# Side-chain replacements in a minibinder against ribosomal protein cS23

The target was small ribosomal subunit protein cS23 from Euglenales.

Target sequence: MQKFVLKFLWLQRSVAVSLDQKIGDNVSPLTEFYFWPQCDAWEEMRNFLESKSWINSSESILLLNQVTEIINDWQEKDDSQRKDIFDLKEKFPFVDFIGFD

Starting minibinder sequence: MKRRRRGYRIRLLGPDGKFDFDSLRRQLSEVLYEEAEEYGDLSDEEVERQIRRILREFRESYFR

Here is the predicted structure of the unmutated complex.
Amino acid sequence: MQKFVLKFLWLQRSVAVSLDQKIGDNVSPLTEFYFWPQCDAWEEMRNFLESKSWINSSESILLLNQVTEIINDWQEKDDSQRKDIFDLKEKFPFVDFIGFD
Amino acid sequence: MKRRRRGYRIRLLGPDGKFDFDSLRRQLSEVLYEEAEEYGDLSDEEVERQIRRILREFRESYFR
Repeated sequence: MQKFVLKFLWLQRSVAVSLDQKIGDNVSPLTEFYFWPQCDAWEEMRNFLESKSWINSSESILLLNQVTEIINDWQEKDDSQRKDIFDLKEKFPFVDFIGFD
Repeated sequence: MKRRRRGYRIRLLGPDGKFDFDSLRRQLSEVLYEEAEEYGDLSDEEVERQIRRILREFRESYFR
């Protein structure tokens, strides 16, 4: 069984996203980390997903919608607030978040 | 796309397709030191502690 898993590196001045492939218990990265806002992480992820014909289009749309929502949440919070990603983790339990504290 | 964003690229796998945590450490260091310089508040010790923590999280994410 294959599964695509988004992974976010949650930093003070940036957030970065990559895509992992999970096969059983094995997890391996498919992409490098695409940074926002220093780079256009959404466009880079879209380009990757479109370049792989073996990735289902409907799954790509779902992944990109998640990227949009999570990057928007990062952007709306300022650095004076504790990064509270509890709601994101509850909404996206299959997305990995690292670096957030 | 001629512009390269120094310090804003992180790759987990080396050119041989294997995890390269030494390279990952250097890449993380570049990102985190650039952010600390721009942000102005973190000491080198705090940056190094963050690098070690994030490396551990990456290892745990891929190796159980």

However plausible they seem, all structures and binding effects described here were computed, not measured.

## The edges of the two helices

The first variant combined the binder replacements p.Phe19Ile and p.Tyr39Ile, and predicted binding was essentially unchanged. Loop residue 19 still lay against target Pro29. In helix 1, Ile39 kept the tyrosine's contact with target Gln12 and Arg13 but gave up its hydrogen bonds to Gln12 and Asp79. A new salt bridge from binder Glu38 to target Arg13 may have compensated. The starting design remained the current lead.

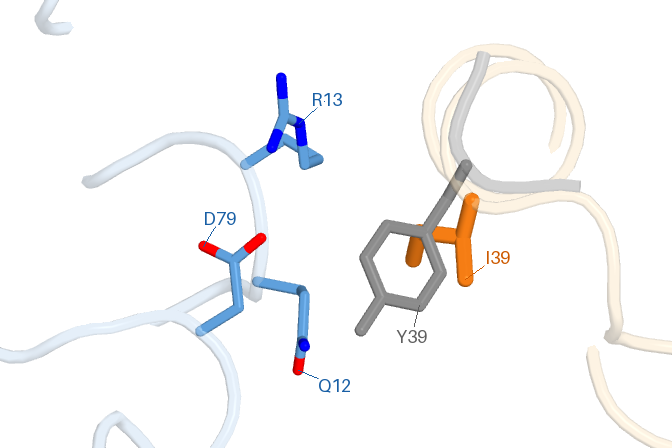
The p.Tyr39Ile replacement, with the old side chain in gray, the new one in orange, and target Gln12, Arg13 and Asp79 in blue. Here and below, any dashes link polar atoms that lie close in one sampled model; some don't hold up in repeat predictions, and the text doesn't count them.

The pair p.Leu42Lys and p.Glu57Gln was computed to be favorable. In the loop between the helices, Leu42 had no stable partner, whereas Lys42 hydrogen-bonded to target Gln12. In helix 2, Glu57 had sat near the negative charge of target Asp101. Neutral Gln57 kept the contact with target Ile98 and the hydrogen bond to the Gly99 backbone, and added one to the Phe100 backbone. Either the new bonds or relief of repulsion could explain the gain. Both replacements were carried forward in the current lead.

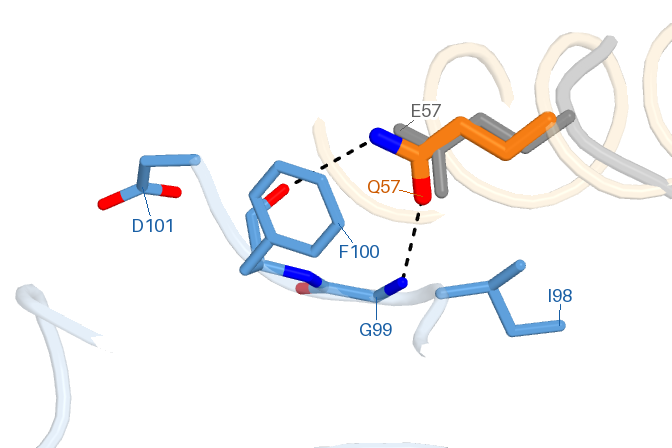
The p.Glu57Gln replacement beside target Ile98, Gly99, Phe100 and Asp101.

With p.Arg11Tyr and p.Tyr62Leu, the modelled interface deteriorated sharply. Loop residue Tyr11 touched target Glu32 but could not reproduce the arginine's salt bridge. At the end of helix 2, Tyr62 had nestled among target Lys7, Asp20, Val27 and Pro29, hydrogen-bonding to Asp20. Leucine, shorter and without a hydroxyl, only grazed target Lys7, Asp25 and Val27. Both positions lost a polar interaction, so the cost could not be assigned to either alone.

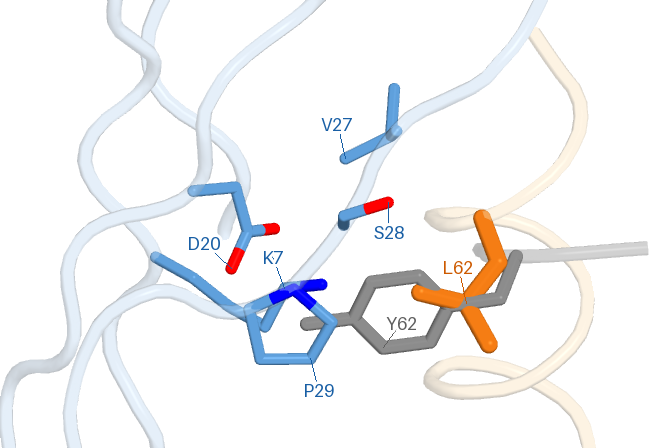
The p.Tyr62Leu replacement among target Lys7, Asp20, Val27, Ser28 and Pro29.

## The long N-terminal loop and the helical faces

Predicted binding was greatly reduced by p.Arg9His together with p.Leu28Arg. Loop residue Arg9 had formed a salt bridge with target Glu32, and Leu28 in helix 1 had lightly brushed target Leu9. The variant could not be placed reliably on the target, so its contacts were unknown. Losing a charge pair and introducing a charge near a nonpolar residue were both possible causes.

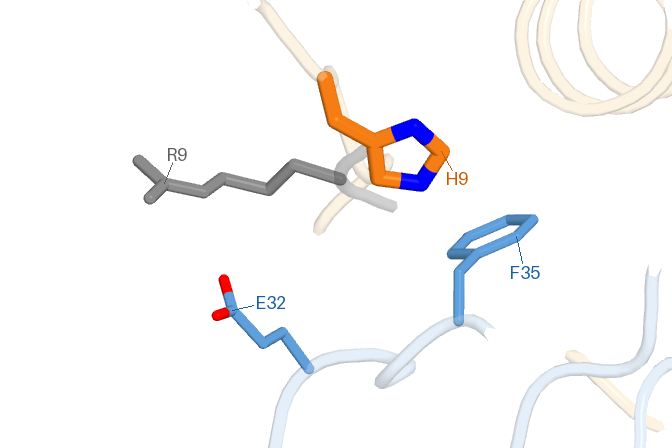
The p.Arg9His replacement near target Glu32 and Phe35, with the variant superimposed on the current lead's pose.

On its own, p.Leu12Gln left predicted binding about the same and was not kept. Like leucine, glutamine at this loop position rested against target Pro29 and Phe33, and it added hydrogen bonds to target Ser18 and the Thr31 backbone. An amide must shed water to make such bonds, a cost that may have cancelled their benefit.

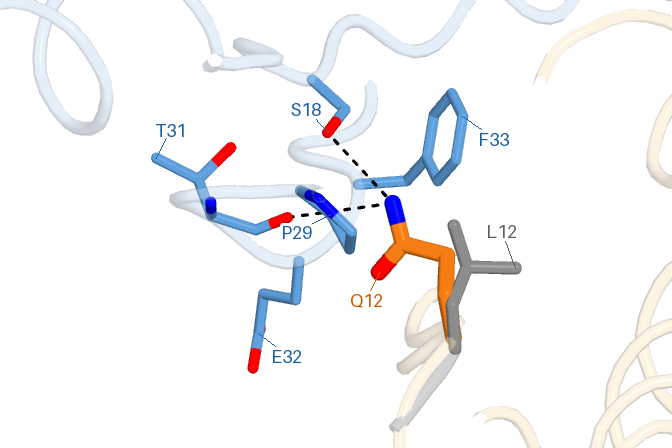
The p.Leu12Gln replacement with target Ser18, Pro29, Thr31, Glu32 and Phe33.

The single replacement p.Phe19Val was computed to be unfavorable. Valine still reached target Pro29, while binder Glu35 traded its hydrogen bond to target Ser14 for one to the Arg13 backbone. Since isoleucine had been tolerated here in the first variant, an aromatic ring seemed dispensable, but valine may have been too small to cover the proline well.

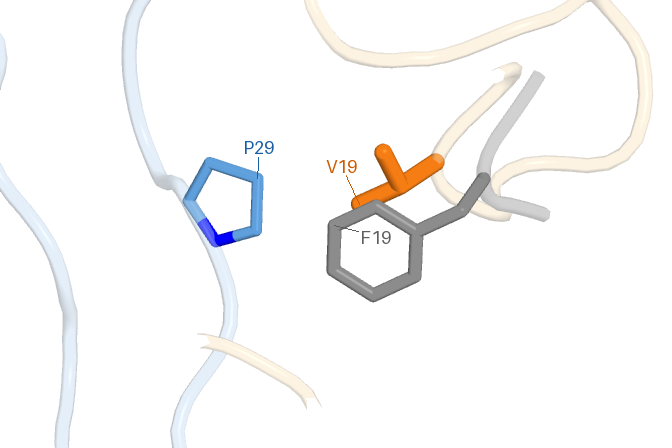
The p.Phe19Val replacement next to target Pro29.

When p.Leu28Phe was paired with p.Gln57Asp, predicted binding was reduced. Phe28 made fuller contact with target Leu9 than leucine had and also reached target Phe33. Asp57 stayed against target Ile98 but lost the hydrogen bonds to the Gly99 and Phe100 backbone, and it returned a negative charge to the target's acidic C-terminal region. This may have outweighed any benefit from the ring. Salt bridges also shifted: binder Arg11 lost target Glu32, and binder Arg9 gained target Glu44.

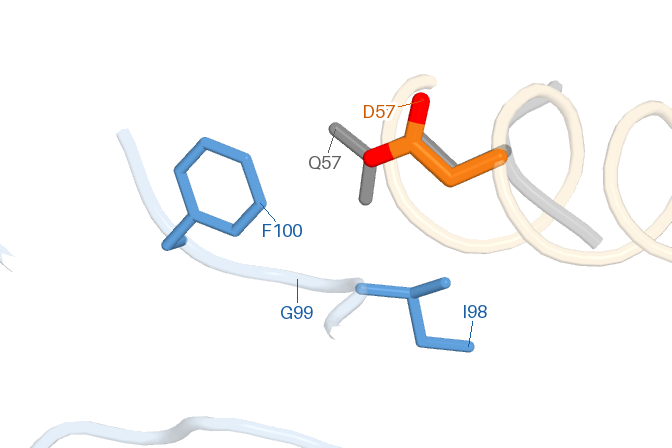
The p.Gln57Asp replacement alongside target Ile98, Gly99 and Phe100.

Shortening an acidic side chain in helix 1, p.Glu35Asp, was computed to be neutral, and the current lead stood. Aspartate preserved the contact with target Arg13 but lost the hydrogen bond to target Ser14, suggesting that this bond contributed little.

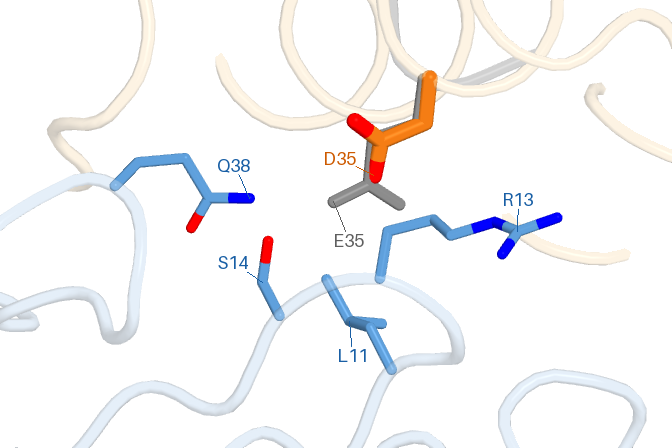
The p.Glu35Asp replacement near target Leu11, Arg13, Ser14 and Gln38.

## The loop leucines at target Pro29

The modelled interface deteriorated markedly with p.Leu13Tyr. Tyrosine maintained the leucine's contact with target Pro29 and added a hydrogen bond to its backbone, while binder Glu35 gained one to the backbone of target Arg13. These contacts did not explain the loss, though a bulky ring may have suited the loop's shape poorly.

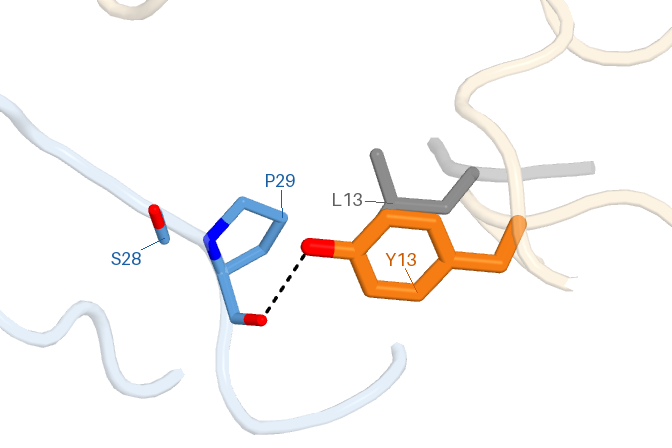
The p.Leu13Tyr replacement beside target Ser28 and Pro29.

At the neighboring position, p.Leu12Trp was computed to be strongly unfavorable. Leucine had touched target Pro29 and Phe33, and tryptophan spread onto Thr31 and Glu32 as well. Elsewhere, binder Arg53 lost its salt bridge to target Asp101. Given that glutamine had been tolerated, size was the likelier problem: the large indole may have disturbed how the binder sat.

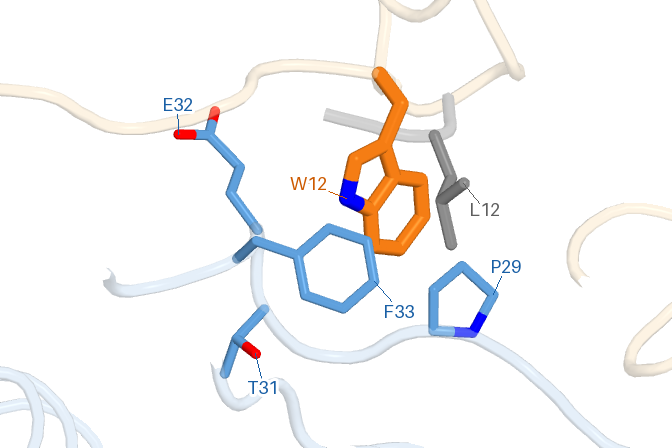
The p.Leu12Trp replacement with target Pro29, Thr31, Glu32 and Phe33.

## Along the middle of the helices

Predicted binding was roughly unchanged by p.Val31Leu with p.Arg53Tyr, and neither was retained. In helix 1, leucine met target Phe35 as valine had. In helix 2, Arg53 had made a salt bridge with target Asp101 and hydrogen bonds to the Gly99 and Phe100 backbone. Tyr53 instead lay against target Phe100 and Asp101 and bonded to the latter's backbone. The exchange appeared even, although binder Glu35 and Gln57 also lost their respective hydrogen bonds to target Ser14 and Phe100.

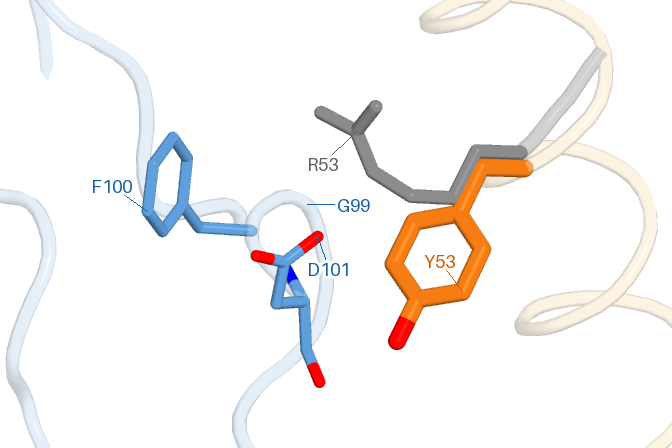
The p.Arg53Tyr replacement near target Gly99, Phe100 and Asp101.

With p.Glu35Leu alone, the modelled interface improved. Glutamate had touched target Arg13 and hydrogen-bonded to Ser14, whereas leucine simply rested against Ser14. Binder Leu12 also slipped away from target Pro29. A carboxylate is costly to remove from water, so a partly buried site may have preferred a nonpolar side chain, which would also fit aspartate's lack of benefit. This variant became the current lead.

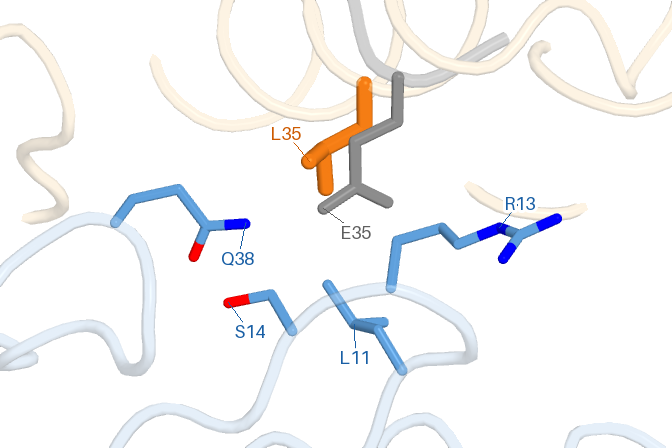
The p.Glu35Leu replacement among target Leu11, Arg13, Ser14 and Gln38.

The helix 1 pair p.Ser29Ala and p.Val31Ile made no clear difference to predicted binding and was set aside. Position 29 had no lasting target contact in either form, and Ile31 met target Phe35, as valine and leucine had. Along the binder's loop, Arg9 gained target Glu32 and Glu44, Leu12 regained target Pro29, and Ile10 lost its packing against target Phe33.

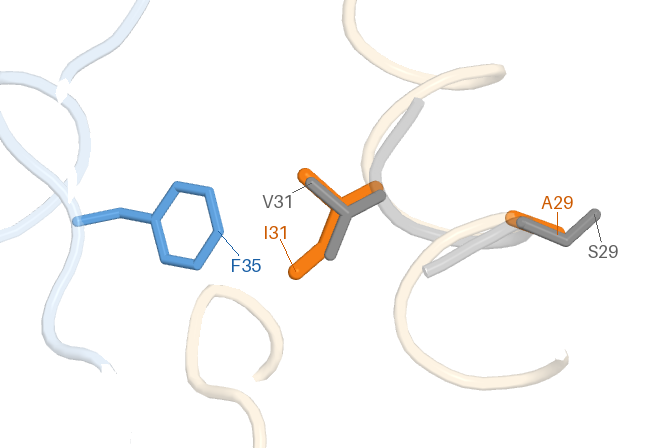
The p.Val31Ile and p.Ser29Ala replacements, shown with target Phe35.

## The binder's N-terminal stretch

Combining p.Lys2Asn with p.Ile10Gln greatly reduced predicted binding. Lys2 had no persistent partner, but Ile10 had lain against target Phe33 and Phe35 while its backbone hydrogen-bonded to that of Phe33. No trustworthy bound arrangement emerged for the variant. A polar amide on this aromatic patch was the more plausible cause, although it was not tested alone.

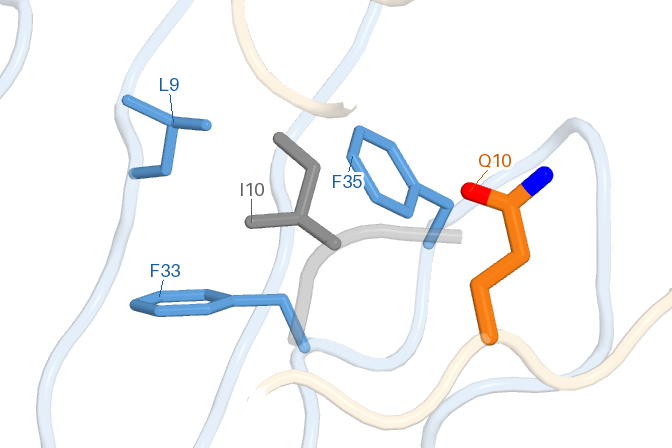
The p.Ile10Gln replacement near target Leu9, Phe33 and Phe35, with the variant overlaid on the current lead's pose.

The variant carrying p.Lys2Arg and p.Phe19Val was computed to be unfavorable. Neither residue at position 2 engaged the target steadily. Val19 this time lost stable contact with target Pro29, although binder Leu12 regained it. The result agreed with the earlier suggestion that valine was too small here.

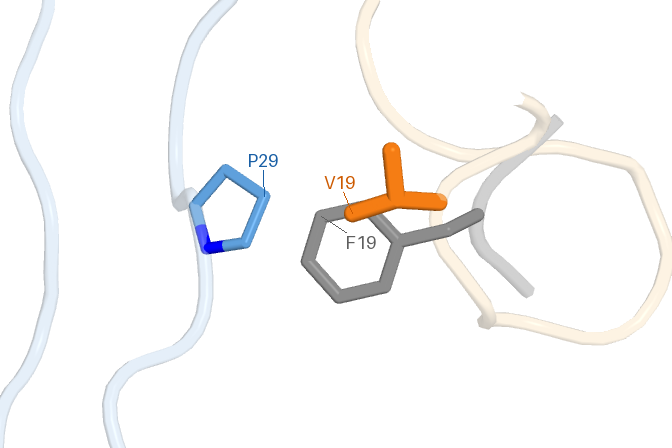
The p.Phe19Val replacement and target Pro29.

For p.Lys2Tyr with p.Leu13Phe, predicted binding fell steeply. Position 2 again found no partner, Phe13 touched target Pro29 as leucine had, and binder Leu12 returned to that proline. The contacts offered no explanation, but both aromatic residues tried at position 13 had now accompanied large losses, pointing to a constraint on shape.

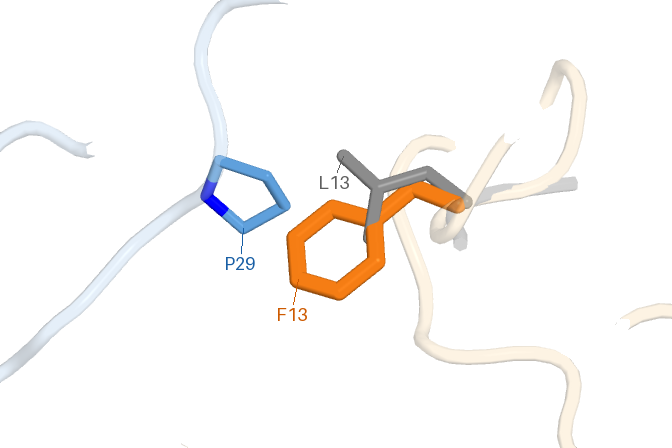
The p.Leu13Phe replacement next to target Pro29.

## Helix 2 at target Ile98

The modelled interface deteriorated with p.Gln57His and p.Phe58Ile. His57 stayed on target Ile98 but hydrogen-bonded to Asp96 instead of the Gly99 backbone. Ile58 only skimmed target Phe33 and Ile98, where the phenylalanine ring had sat snugly. Binder Lys42 lost its bond to target Gln12, and binder Arg53 its interactions with target Gly99 and Asp101. New contacts from binder Leu12 and Tyr62 apparently did not compensate, and either replacement could have been responsible.

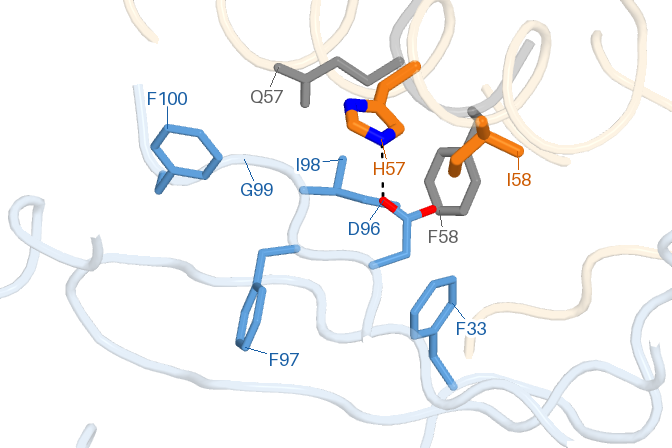
The p.Gln57His and p.Phe58Ile replacements with target Phe33 and Asp96 through Phe100.

## The interface as a whole

The best design overall carried p.Glu35Leu, p.Leu42Lys and p.Glu57Gln, and its predicted binding was improved over the start.

Final sequence: MKRRRRGYRIRLLGPDGKFDFDSLRRQLSEVLYELAEEYGDKSDEEVERQIRRILRQFRESYFR

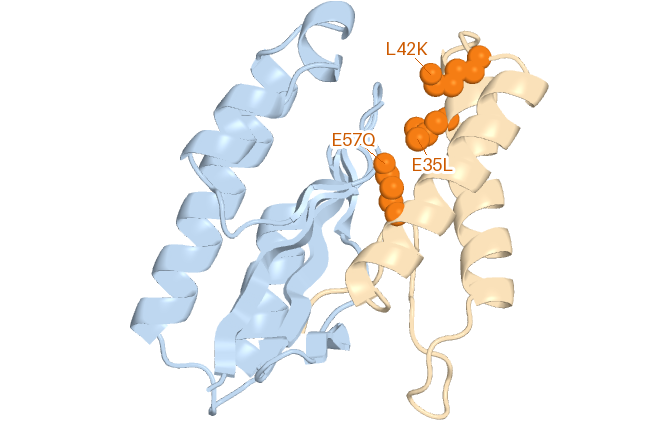
The final complex, with the target in pale blue, the binder in pale orange, and side chains that differ from the start as orange spheres.

The predictions favored a nonpolar center, with binder Ile10, Val31, Leu32, Ile54 and Phe58 covering target Leu9, Leu11, Phe33, Phe35 and Ile98, although positions 32 and 54 were never varied. Binder position 31 accepted valine, leucine or isoleucine, and position 35 preferred leucine to an acid. Around target Pro29, fit appeared to matter most: the binder did best with leucine or glutamine at 12, leucine at 13, and phenylalanine or isoleucine at 19.

At the rim, the modelled interface favored binder Lys42 by target Gln12 together with neutral Gln57 by target Gly99. It also favored retaining binder Arg9, Arg11 and Tyr62, though each was changed only as part of a pair. The predictions argued most directly against tryptophan at binder position 12, aromatic rings at 13 and valine at 19, and more tentatively against a polar residue at 10, arginine at 28, an acid at 57 or a smaller side chain at 58.